The target was a DUF1036 domain-containing protein from unclassified Thioclava.

Target sequence: MTAAAIQQPRSRLRPCAGSWLVAGLLAGAIGGLAADRSAAQTEPAGFRLCNETLDVFSAAFGQSRDDLFETKGWWVIGPGQCAQLTDQPLHARFVYVLATDPFGKVLVEGATPMCAAPQQFDIRGESDCLARGYLEARYLEVDTKEERGFTLSVYPDAP

Starting minibinder sequence: NKEIEKYAKILAENMDLAKEVYKIMQSDDVSKKEKKIVMRIFVRAIGRFSDEQKEEFKKFVLKNSKNFSMAQFFLQMLDDSEFFIKLFDAQQ

Predicted starting complex, target first:
Amino acid sequence: MTAAAIQQPRSRLRPCAGSWLVAGLLAGAIGGLAADRSAAQTEPAGFRLCNETLDVFSAAFGQSRDDLFETKGWWVIGPGQCAQLTDQPLHARFVYVLATDPFGKVLVEGATPMCAAPQQFDIRGESDCLARGYLEARYLEVDTKEERGFTLSVYPDAP
Amino acid sequence: NKEIEKYAKILAENMDLAKEVYKIMQSDDVSKKEKKIVMRIFVRAIGRFSDEQKEEFKKFVLKNSKNFSMAQFFLQMLDDSEFFIKLFDAQQ
């Protein structure tokens, strides 16, 4: 179809989609390896939060860094979109997530009190929030299963 | 749509009205559906704010909010209205 004009002749050595019938036989034997490589690349390092609701929400993220907890906000995530709350490999098993909509509903929360603030924030330490001029919020503790990368998805409430 | 832009212009031209609408949006008497419509209007109005208006409204939000989640959302919109315009347009 377009083999001669696929790209300028920069790399004719690499297989392209148009020739995968031949690569199909080899990919039958290599398909397990390609699947392994695809599986190894399906979860990027860090923590990704995905919004599967119909509304925009904002999120705050907490993790342990240098034996101190750190909370950061805010990421705004539209419907059907994801945000990478950290792109560095996860070092701790547990991380902390808070997500709220702009109408006062808390979409993600739990039992862990940590600090937050109305504007953009990066807060070291998880205690004495009010005394330090911050707010205290109840974060969800998320078990990342010691993975280097993890995805949490937020779904709409059941009817 | 054209109605959202019409009301966005009105809010951008009348800071006192924008402040009153913000206060009303924090009421539990306003339905979520109404709040969503007003939020779409507000993000475009904020896109029309001058830097001076953005700073004035930011101070107002920090001083006059009952709802922590709404306040921080508005503060982010005041910092980057173009991003939020794209987000709300994608919801259509």
């Amino acid at each position: 179809m377009t083999a001669a004009a696929i790209q300028q002749p920069r790399s004719r050595l690499r297989p392209c989609a148009g020739s995968w019938l031949v690569a199909g036989l080899l990919a039958g034997a290599i398909g397990g390896l390609a699947a392994d490589r695809s599986a190894a690349q399906t979860e990027p390092a860090g923590f990704r939060l995905c919004n599967e609701t119909l509304d925009v929400f904002s999120a705050a993220f907490g993790q342990s860094r240098d034996d101190l907890f750190e909370t950061k906000g805010w990421w705004v995530i539209g419907p059907g979109q994801c945000a990478q709350l950290t792109d560095q490999p996860l070092h701790a098993r547990f991380v902390y997530v808070l997500a709220t909509d702009p109408f006062g509903k808390v979409l993600v929360e739990g039992a862990t009190p940590m600090c937050a603030a109305p504007q953009q924030f990066d807060i070291r330490g998880e205690s004495d929030c009010l005394a330090r001029g911050y707010l205290e919020a109840r974060y969800l503790e998320v078990d990342t299963k010691e993975e280097r990368g993890f995805t949490l998805s937020v779904y709409p409430d059941a009817p | 749509n054209k109605e959202i832009e019409k009301y966005a212009k009105i809010l951008a031209e009348n800071m006192d009205l924008a402040k009153e609408v913000y206060k009303i949006m924090q009421s539990d008497d306003v339905s979520k559906k109404e709040k969503k419509i007003v939020m779409r209007i507000f993000v475009r109005a904020i896109g029309r704010f001058s830097d001076e208006q953005k700073e004035e409204f930011k101070k107002f939000v920090l001083k006059n909010s009952k709802n922590f989640s709404m306040a921080q959302f508005f503060l982010q919109m005041l910092d980057d209205s173009e991003f939020f315009i794209k987000l709300f347009d994608a919801q259509q």

All structures and binding outcomes described here were predicted by computation, and none was measured in an experiment.

## Design 1

K35Y/F73R was predicted to be harmful relative to the starting design, the current lead. The variant could not be placed reliably on the target. In the lead, K35 in binder helix 3 lay against target F103, while F73 in helix 5 contacted target V56, F57, S58 and P102. Arginine may have suited that largely nonpolar patch poorly, although tyrosine could also have contributed.

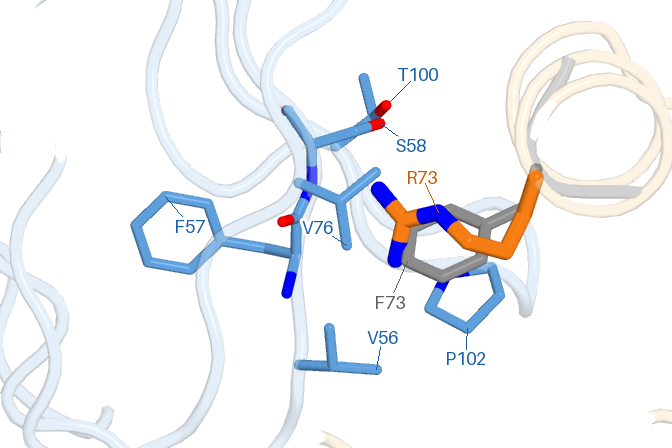
F73R overlaid on the earlier pose near target V56, F57, S58 and P102, with the old side chain gray, the new one orange and target residues blue. Dashes in these pictures mark polar contacts in a single prediction; the text counts only contacts that most of the models share.

## Design 2

The pair N67V/Q72W was computed to be unfavorable, and its binding position was uncertain. Binder loop residue N67 had only grazed target F103 and G104. Q72, in helix 5, had hydrogen-bonded to target S58 and rested against W74 and P118. A bulky tryptophan may have crowded this space.

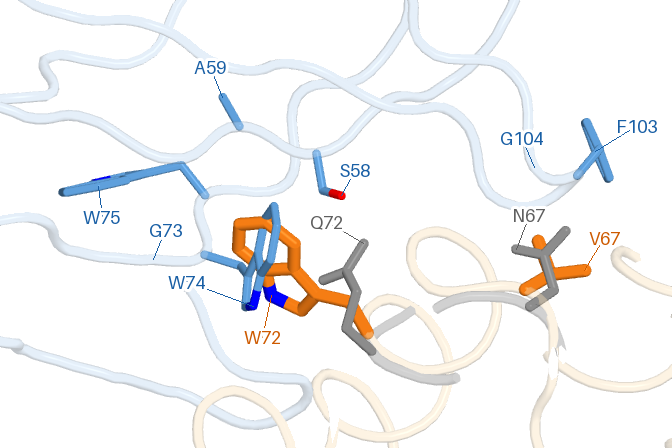
Q72W and N67V overlaid on the earlier pose, near target S58, W74, F103 and G104.

## Design 3

K35M/F73I was predicted to be harmful. No dependable complex emerged, even though both replacements were hydrophobic. Branched isoleucine may have covered target V56 and P102 less well than a flat ring, while methionine removed a charge beside target F103. Their effects could not be separated.

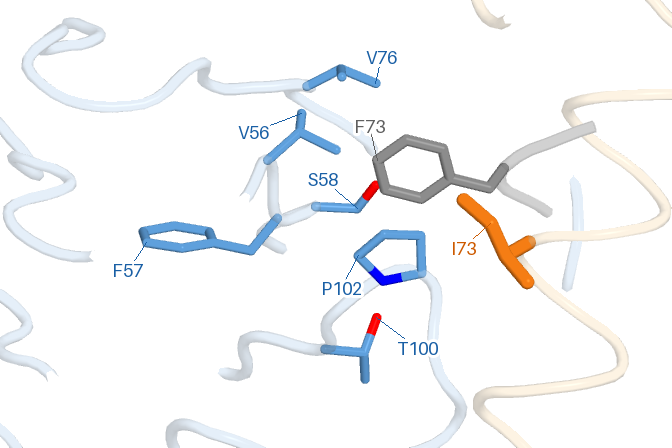
F73I with target V56, F57, S58 and P102.

## Design 4

Combining L75S with F84Y was computed to be unfavorable and left the docking unresolved. L75 in binder helix 5 had contacted target P118 and Q119, and F84 in helix 6 had met target strand residue V76. Serine offered much less nonpolar surface, and tyrosine added a hydroxyl at a hydrophobic contact. Either could explain the result.

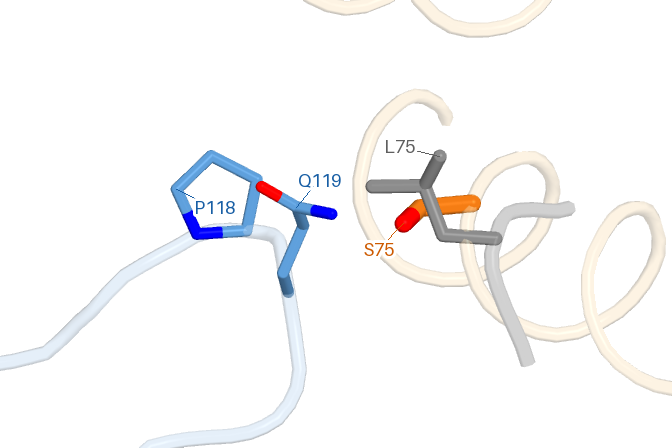
L75S beside target P118 and Q119.

## Design 5

N67L/M70T was predicted to be harmless, with no clear gain, and was not kept. Like asparagine, L67 only brushed target F103 and G104. In helix 5, M70 had skimmed target P102 and F103, whereas T70 hydrogen-bonded to the P102 backbone. Binder S69 gained a bond to the target G104 backbone, and M25 and M39 replaced K32 against F103. These additions brought no evident net benefit.

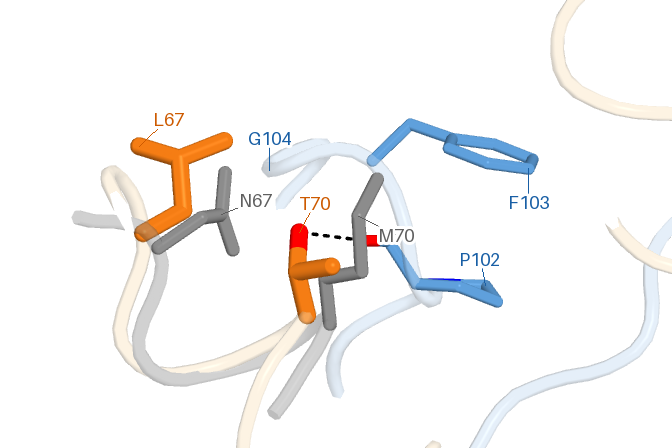
M70T and N67L near target P102, F103 and G104.

## Design 6

Q76N/L87I was computed to be neutral, and the lead stayed the same. In binder helix 5, Q76 had lain against target W74 and V76, while the shorter N76 instead hydrogen-bonded to target Q120. I87 preserved the leucine's contact between helix 6 and target V56. Both changes conserved side-chain chemistry, which may explain the tolerance.

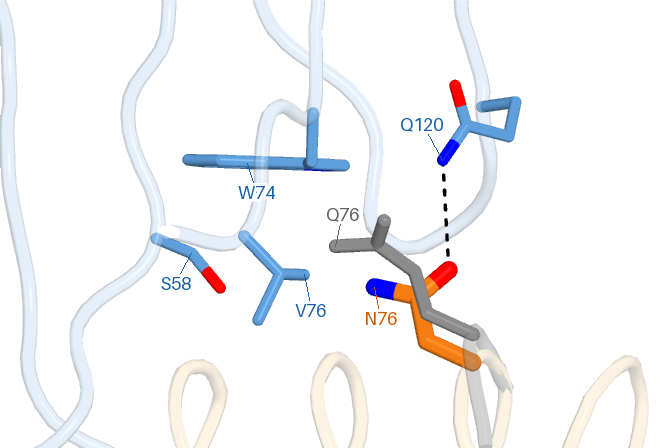
Q76N among target S58, W74, V76 and Q120.

## Design 7

K35H/F84Y was predicted to be very harmful. Its placement was too uncertain to assign contacts. Histidine replaced the long, flexible lysine that had lain against target F103, and tyrosine again put a hydroxyl near target V76. Both positions had featured in earlier unfavorable pairs, so neither change could be singled out.

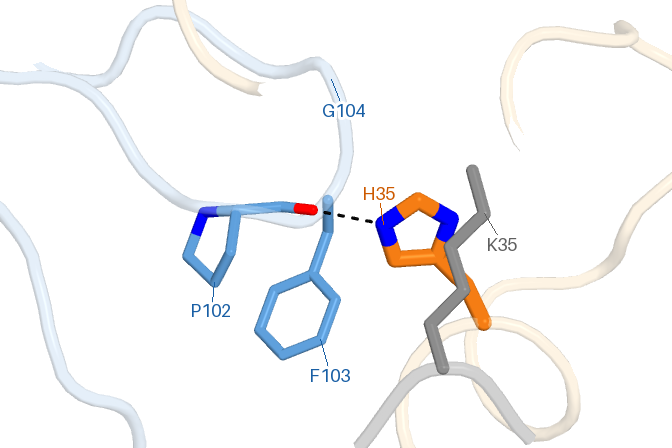
K35H near target P102, F103 and G104.

## Design 8

The double change A8G/Q72G was predicted to be harmless but no improvement, and was set aside. Position 8, in binder helix 1, had no persistent target contact in either form. G72 gave up the glutamine's hydrogen bond to target S58 and its packing on W74, retaining only a faint contact with P118. Binder S69 gained a bond to the target G104 backbone. The glutamine side chain thus appeared dispensable.

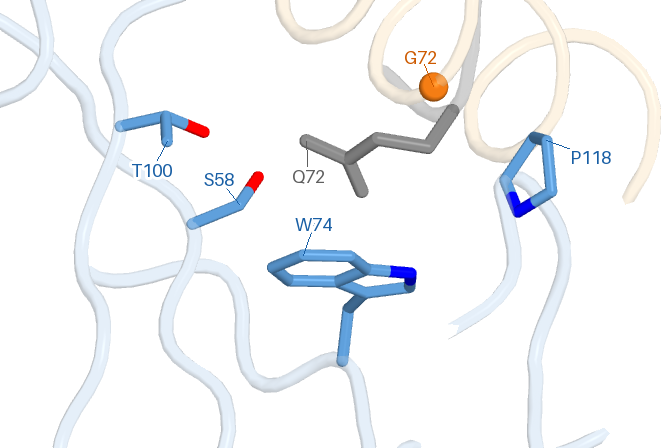
Q72G with target S58, W74, T100 and P118.

## Design 9

E5D/Q26E was computed to be favorable and became the current lead. Neither position, in binder helices 1 and 2, touched the target consistently before or after. Elsewhere, binder M25 and M39 gained contact with target F103 as K32 lost it, and N67 hydrogen-bonded to the F103 backbone. An indirect effect on helix packing or charge was possible, but the changed residues' own contacts did not explain the gain.

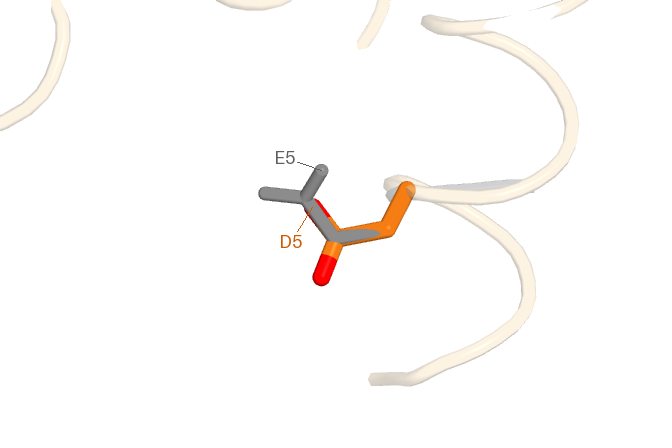
E5D with the old binder overlaid on the new pose and no target residue near enough to draw.

## Design 10

Against the new lead, S69D/Q92R was predicted to be strongly harmful, and no reliable binding arrangement was found. S69 in binder helix 5 had hydrogen-bonded to target T100 and fitted against T100 and G104. Terminal Q92 had made no lasting contact. Aspartate was therefore the likelier cause, since it introduced a larger, charged group close to the target surface.

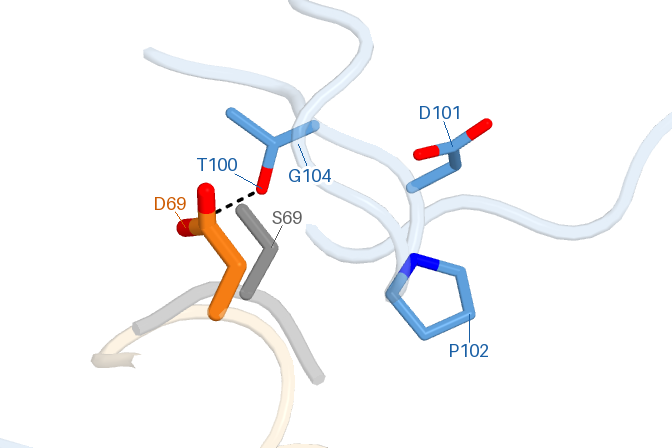
S69D beside target T100, D101, P102 and G104.

## Design 11

Q76I/L87K was computed to be highly unfavorable, with the binder's position left in doubt. In the current lead, binder Q76 hydrogen-bonded to target Q120, which an isoleucine side chain could not do. Lysine brought a charge to the spot where L87 had met target V56. The comparison with the tolerated Q76N/L87I suggested that retaining polarity at 76, hydrophobicity at 87, or both mattered.

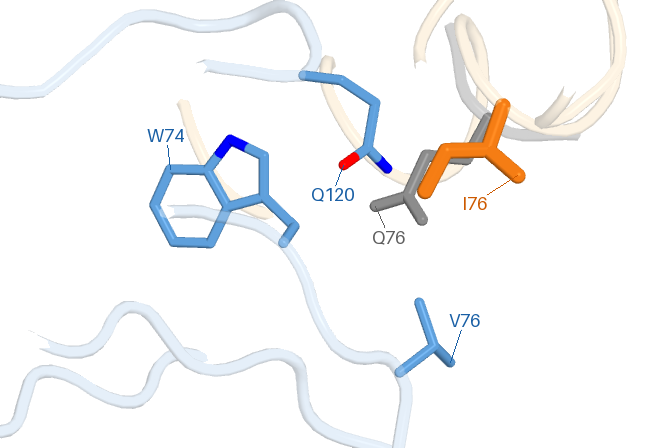
Q76I overlaid on the earlier pose near target W74, V76 and Q120.

## Design 12

The changes L75Y/F88M were predicted to be harmful. Y75 retained the leucine's contacts with target P118 and Q119, but M88 in helix 6 lost the phenylalanine's contact with target V56. Binder M25 and N67 also lost their interactions with target F103. New contacts from binder K32, M39 and L62 apparently did not compensate. The ring at 88 may have helped seat helix 6.

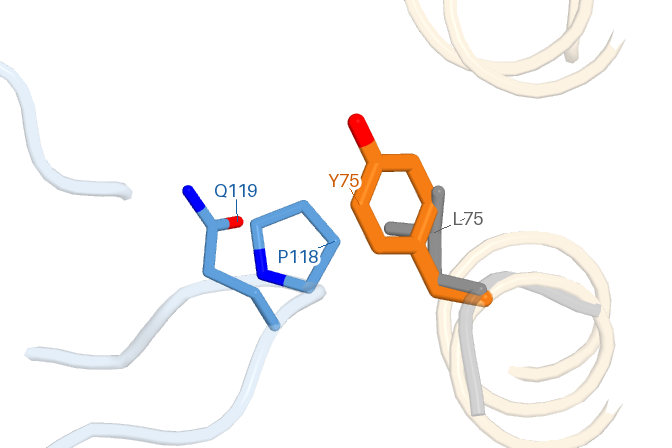
L75Y beside target P118 and Q119, with the old binder overlaid on the new pose.

## Design 13

L62S/F73Y was computed to be unfavorable. Shortening L62 in binder helix 4 removed its contact with target Q119. Y73 kept the ring's contacts with target V56, F57, S58, D101 and P102, and added hydrogen bonds to S58 and to the S58 and T100 backbones. Binder F88 and Q91 also gained contacts. The loss of leucine, or the cost of burying a hydroxyl, may have outweighed these additions.

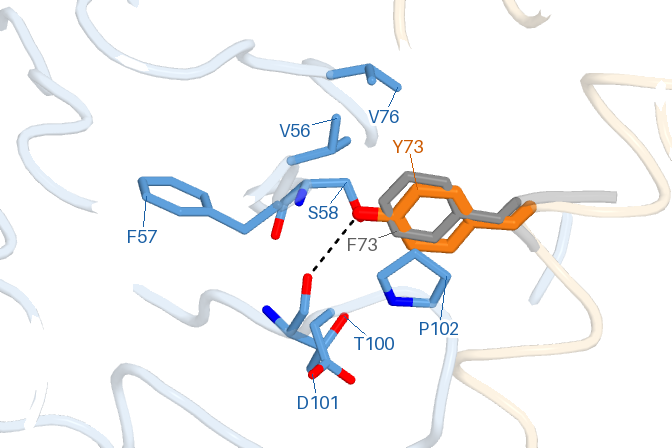
F73Y among target V56, F57, S58, T100, D101 and P102.

## Design 14

Introducing Q76K/Q91R was predicted to be harmful. Binder K76 kept the hydrogen bond to target Q120, added another to the W74 backbone and contacted target V76. In helix 6, R91 stayed against target P79 but lost the glutamine's contact with V56. Both changes placed positive charges by nonpolar residues without forming salt bridges, which may have offset the extra bonding.

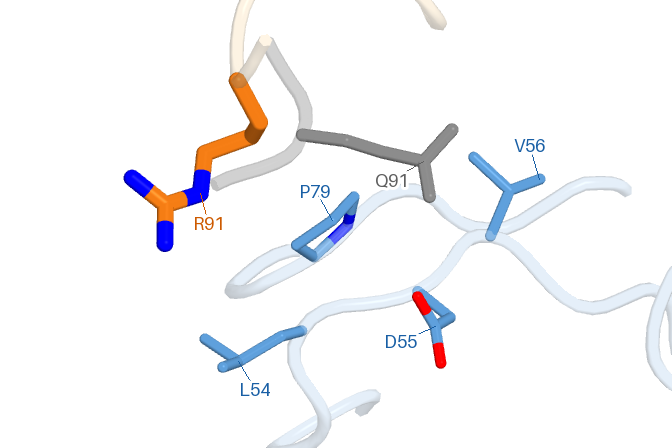
Q91R near target L54, D55, V56 and P79.

## Design 15

M39L/Q91M was computed to be favorable, and this design took over as the current lead. In binder helix 3, M39 had contacted target F103, whereas L39 reached both P102 and F103. M91 lost contact with target V56, as R91 had, but offered P79 a nonpolar partner.

Binder K32 returned to target F103 and Q76 hydrogen-bonded to target S58. Meanwhile, binder F73 lost contact with target F57 and D101, and L87 with V56. Better hydrophobic matching at the target prolines was a plausible explanation, though neither change was tested alone.

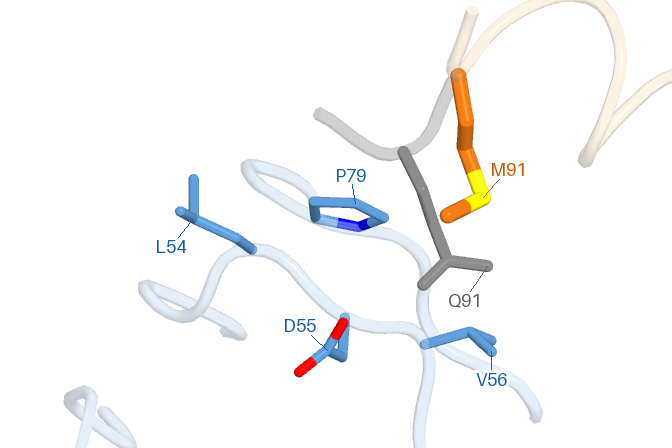
Q91M near target L54, D55, V56 and P79.

## Design 16

M70Q/F88L was predicted to be harmful. Binder M70 had packed against target P102 in the current lead, and F88 against V56, but both replacements made only glancing contact. Helix 6 contacts shifted: L87 met target V76, A90 met P79, and M91 moved from P79 to D55. As with F88M, a smaller side chain at 88 seemed unable to cover V56, although glutamine at 70 could have shared the cost.

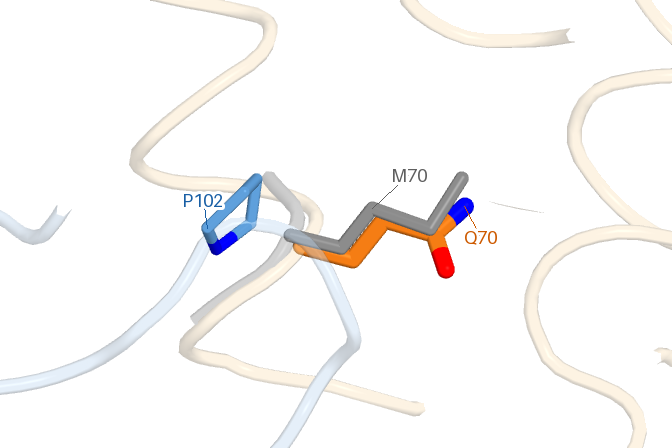
M70Q beside target P102.

## Design 17

Q72F/F73M was computed to be strongly unfavorable and gave no trustworthy model of the complex. Binder Q72 had hydrogen-bonded to target S58 and T100 while lying against W74 and P118, and F73 had covered target V56 and P102. Because glycine had been tolerated at 72, crowding by phenylalanine seemed likelier than lost hydrogen bonds. Removing the ring at 73 may have added to the penalty.

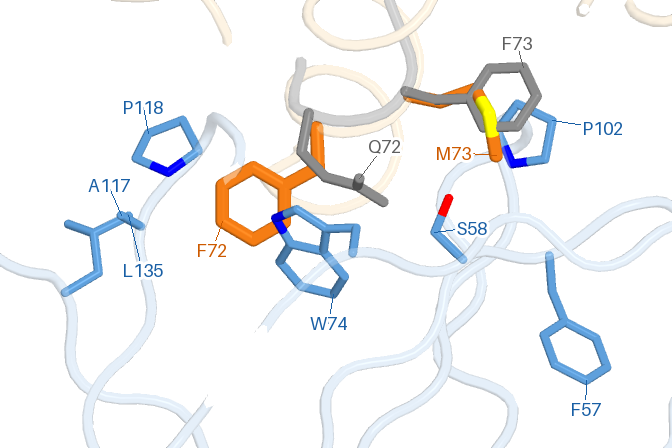
Q72F and F73M near target S58, W74, P102 and P118.

## Design 18

F68Y/Q72A was predicted to be helpful and became the current lead. In binder helix 5, Y68 kept the phenylalanine's contacts with target W74 and L135 but lost those with A117 and P118. A72 gave up the hydrogen bonds to target S58 and T100 yet still packed against W74 and P118. Small, helix-favoring alanine may have fitted this space more easily, but its effect was not separated from that of tyrosine.

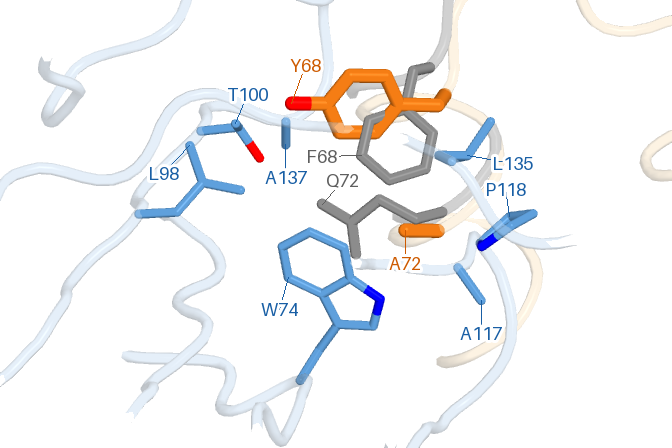
F68Y and Q72A among target W74, T100, A117, P118 and L135.

## Final design and target preferences

Design 18 was the best overall, carrying E5D/Q26E/M39L/F68Y/Q72A/Q91M. It was computed to be far more favorable than the starting design, and its interface was modelled with confidence.

Final sequence: NKEIDKYAKILAENMDLAKEVYKIMESDDVSKKEKKIVLRIFVRAIGRFSDEQKEEFKKFVLKNSKNYSMAAFFLQMLDDSEFFIKLFDAMQ

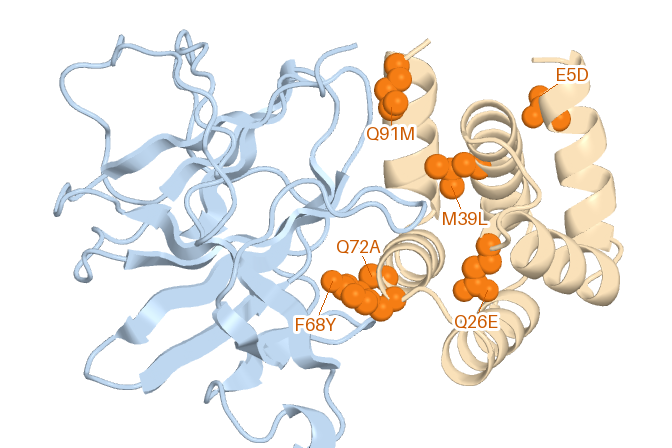
The final complex, with the target pale blue, the binder pale orange and side chains that differ from the start shown as orange spheres.

Because every design paired its changes, preferences at single positions remained inferences. The predictions favored a largely hydrophobic interface centered on binder helix 5: an aromatic residue at 68 against target W74 and L135, a small one at 72 against W74 and P118, and phenylalanine at 73 against V56 and P102. Leucines at binder 62 and 75 covered the target P118–Q119 loop. Small, uncharged S69 and an amide at 76 supplied hydrogen bonds, to target T100 and S58 in the final model.

Around the target P102–F103 loop, the predictions favored nonpolar binder M25, L39 and M70, together with the long lysines at 32, 35 and 36. K32 and K36 also formed salt bridges with target D101 and D55, respectively, although K32 lay near the like charge of target K105. In binder helix 6, the favored arrangement put F83 and F84 against target V76, F88 against V56 and M91 against P79.

The predictions argued against large rings at binder 72, replacing K35 or the phenylalanines at 73, 84 and 88, shrinking 62 or 75 to serine, and adding charge at 69, 76, 87 or 91. Extra hydrogen bonds did not reliably improve predicted binding, and the predictions generally favored preserving well-fitted nonpolar contacts.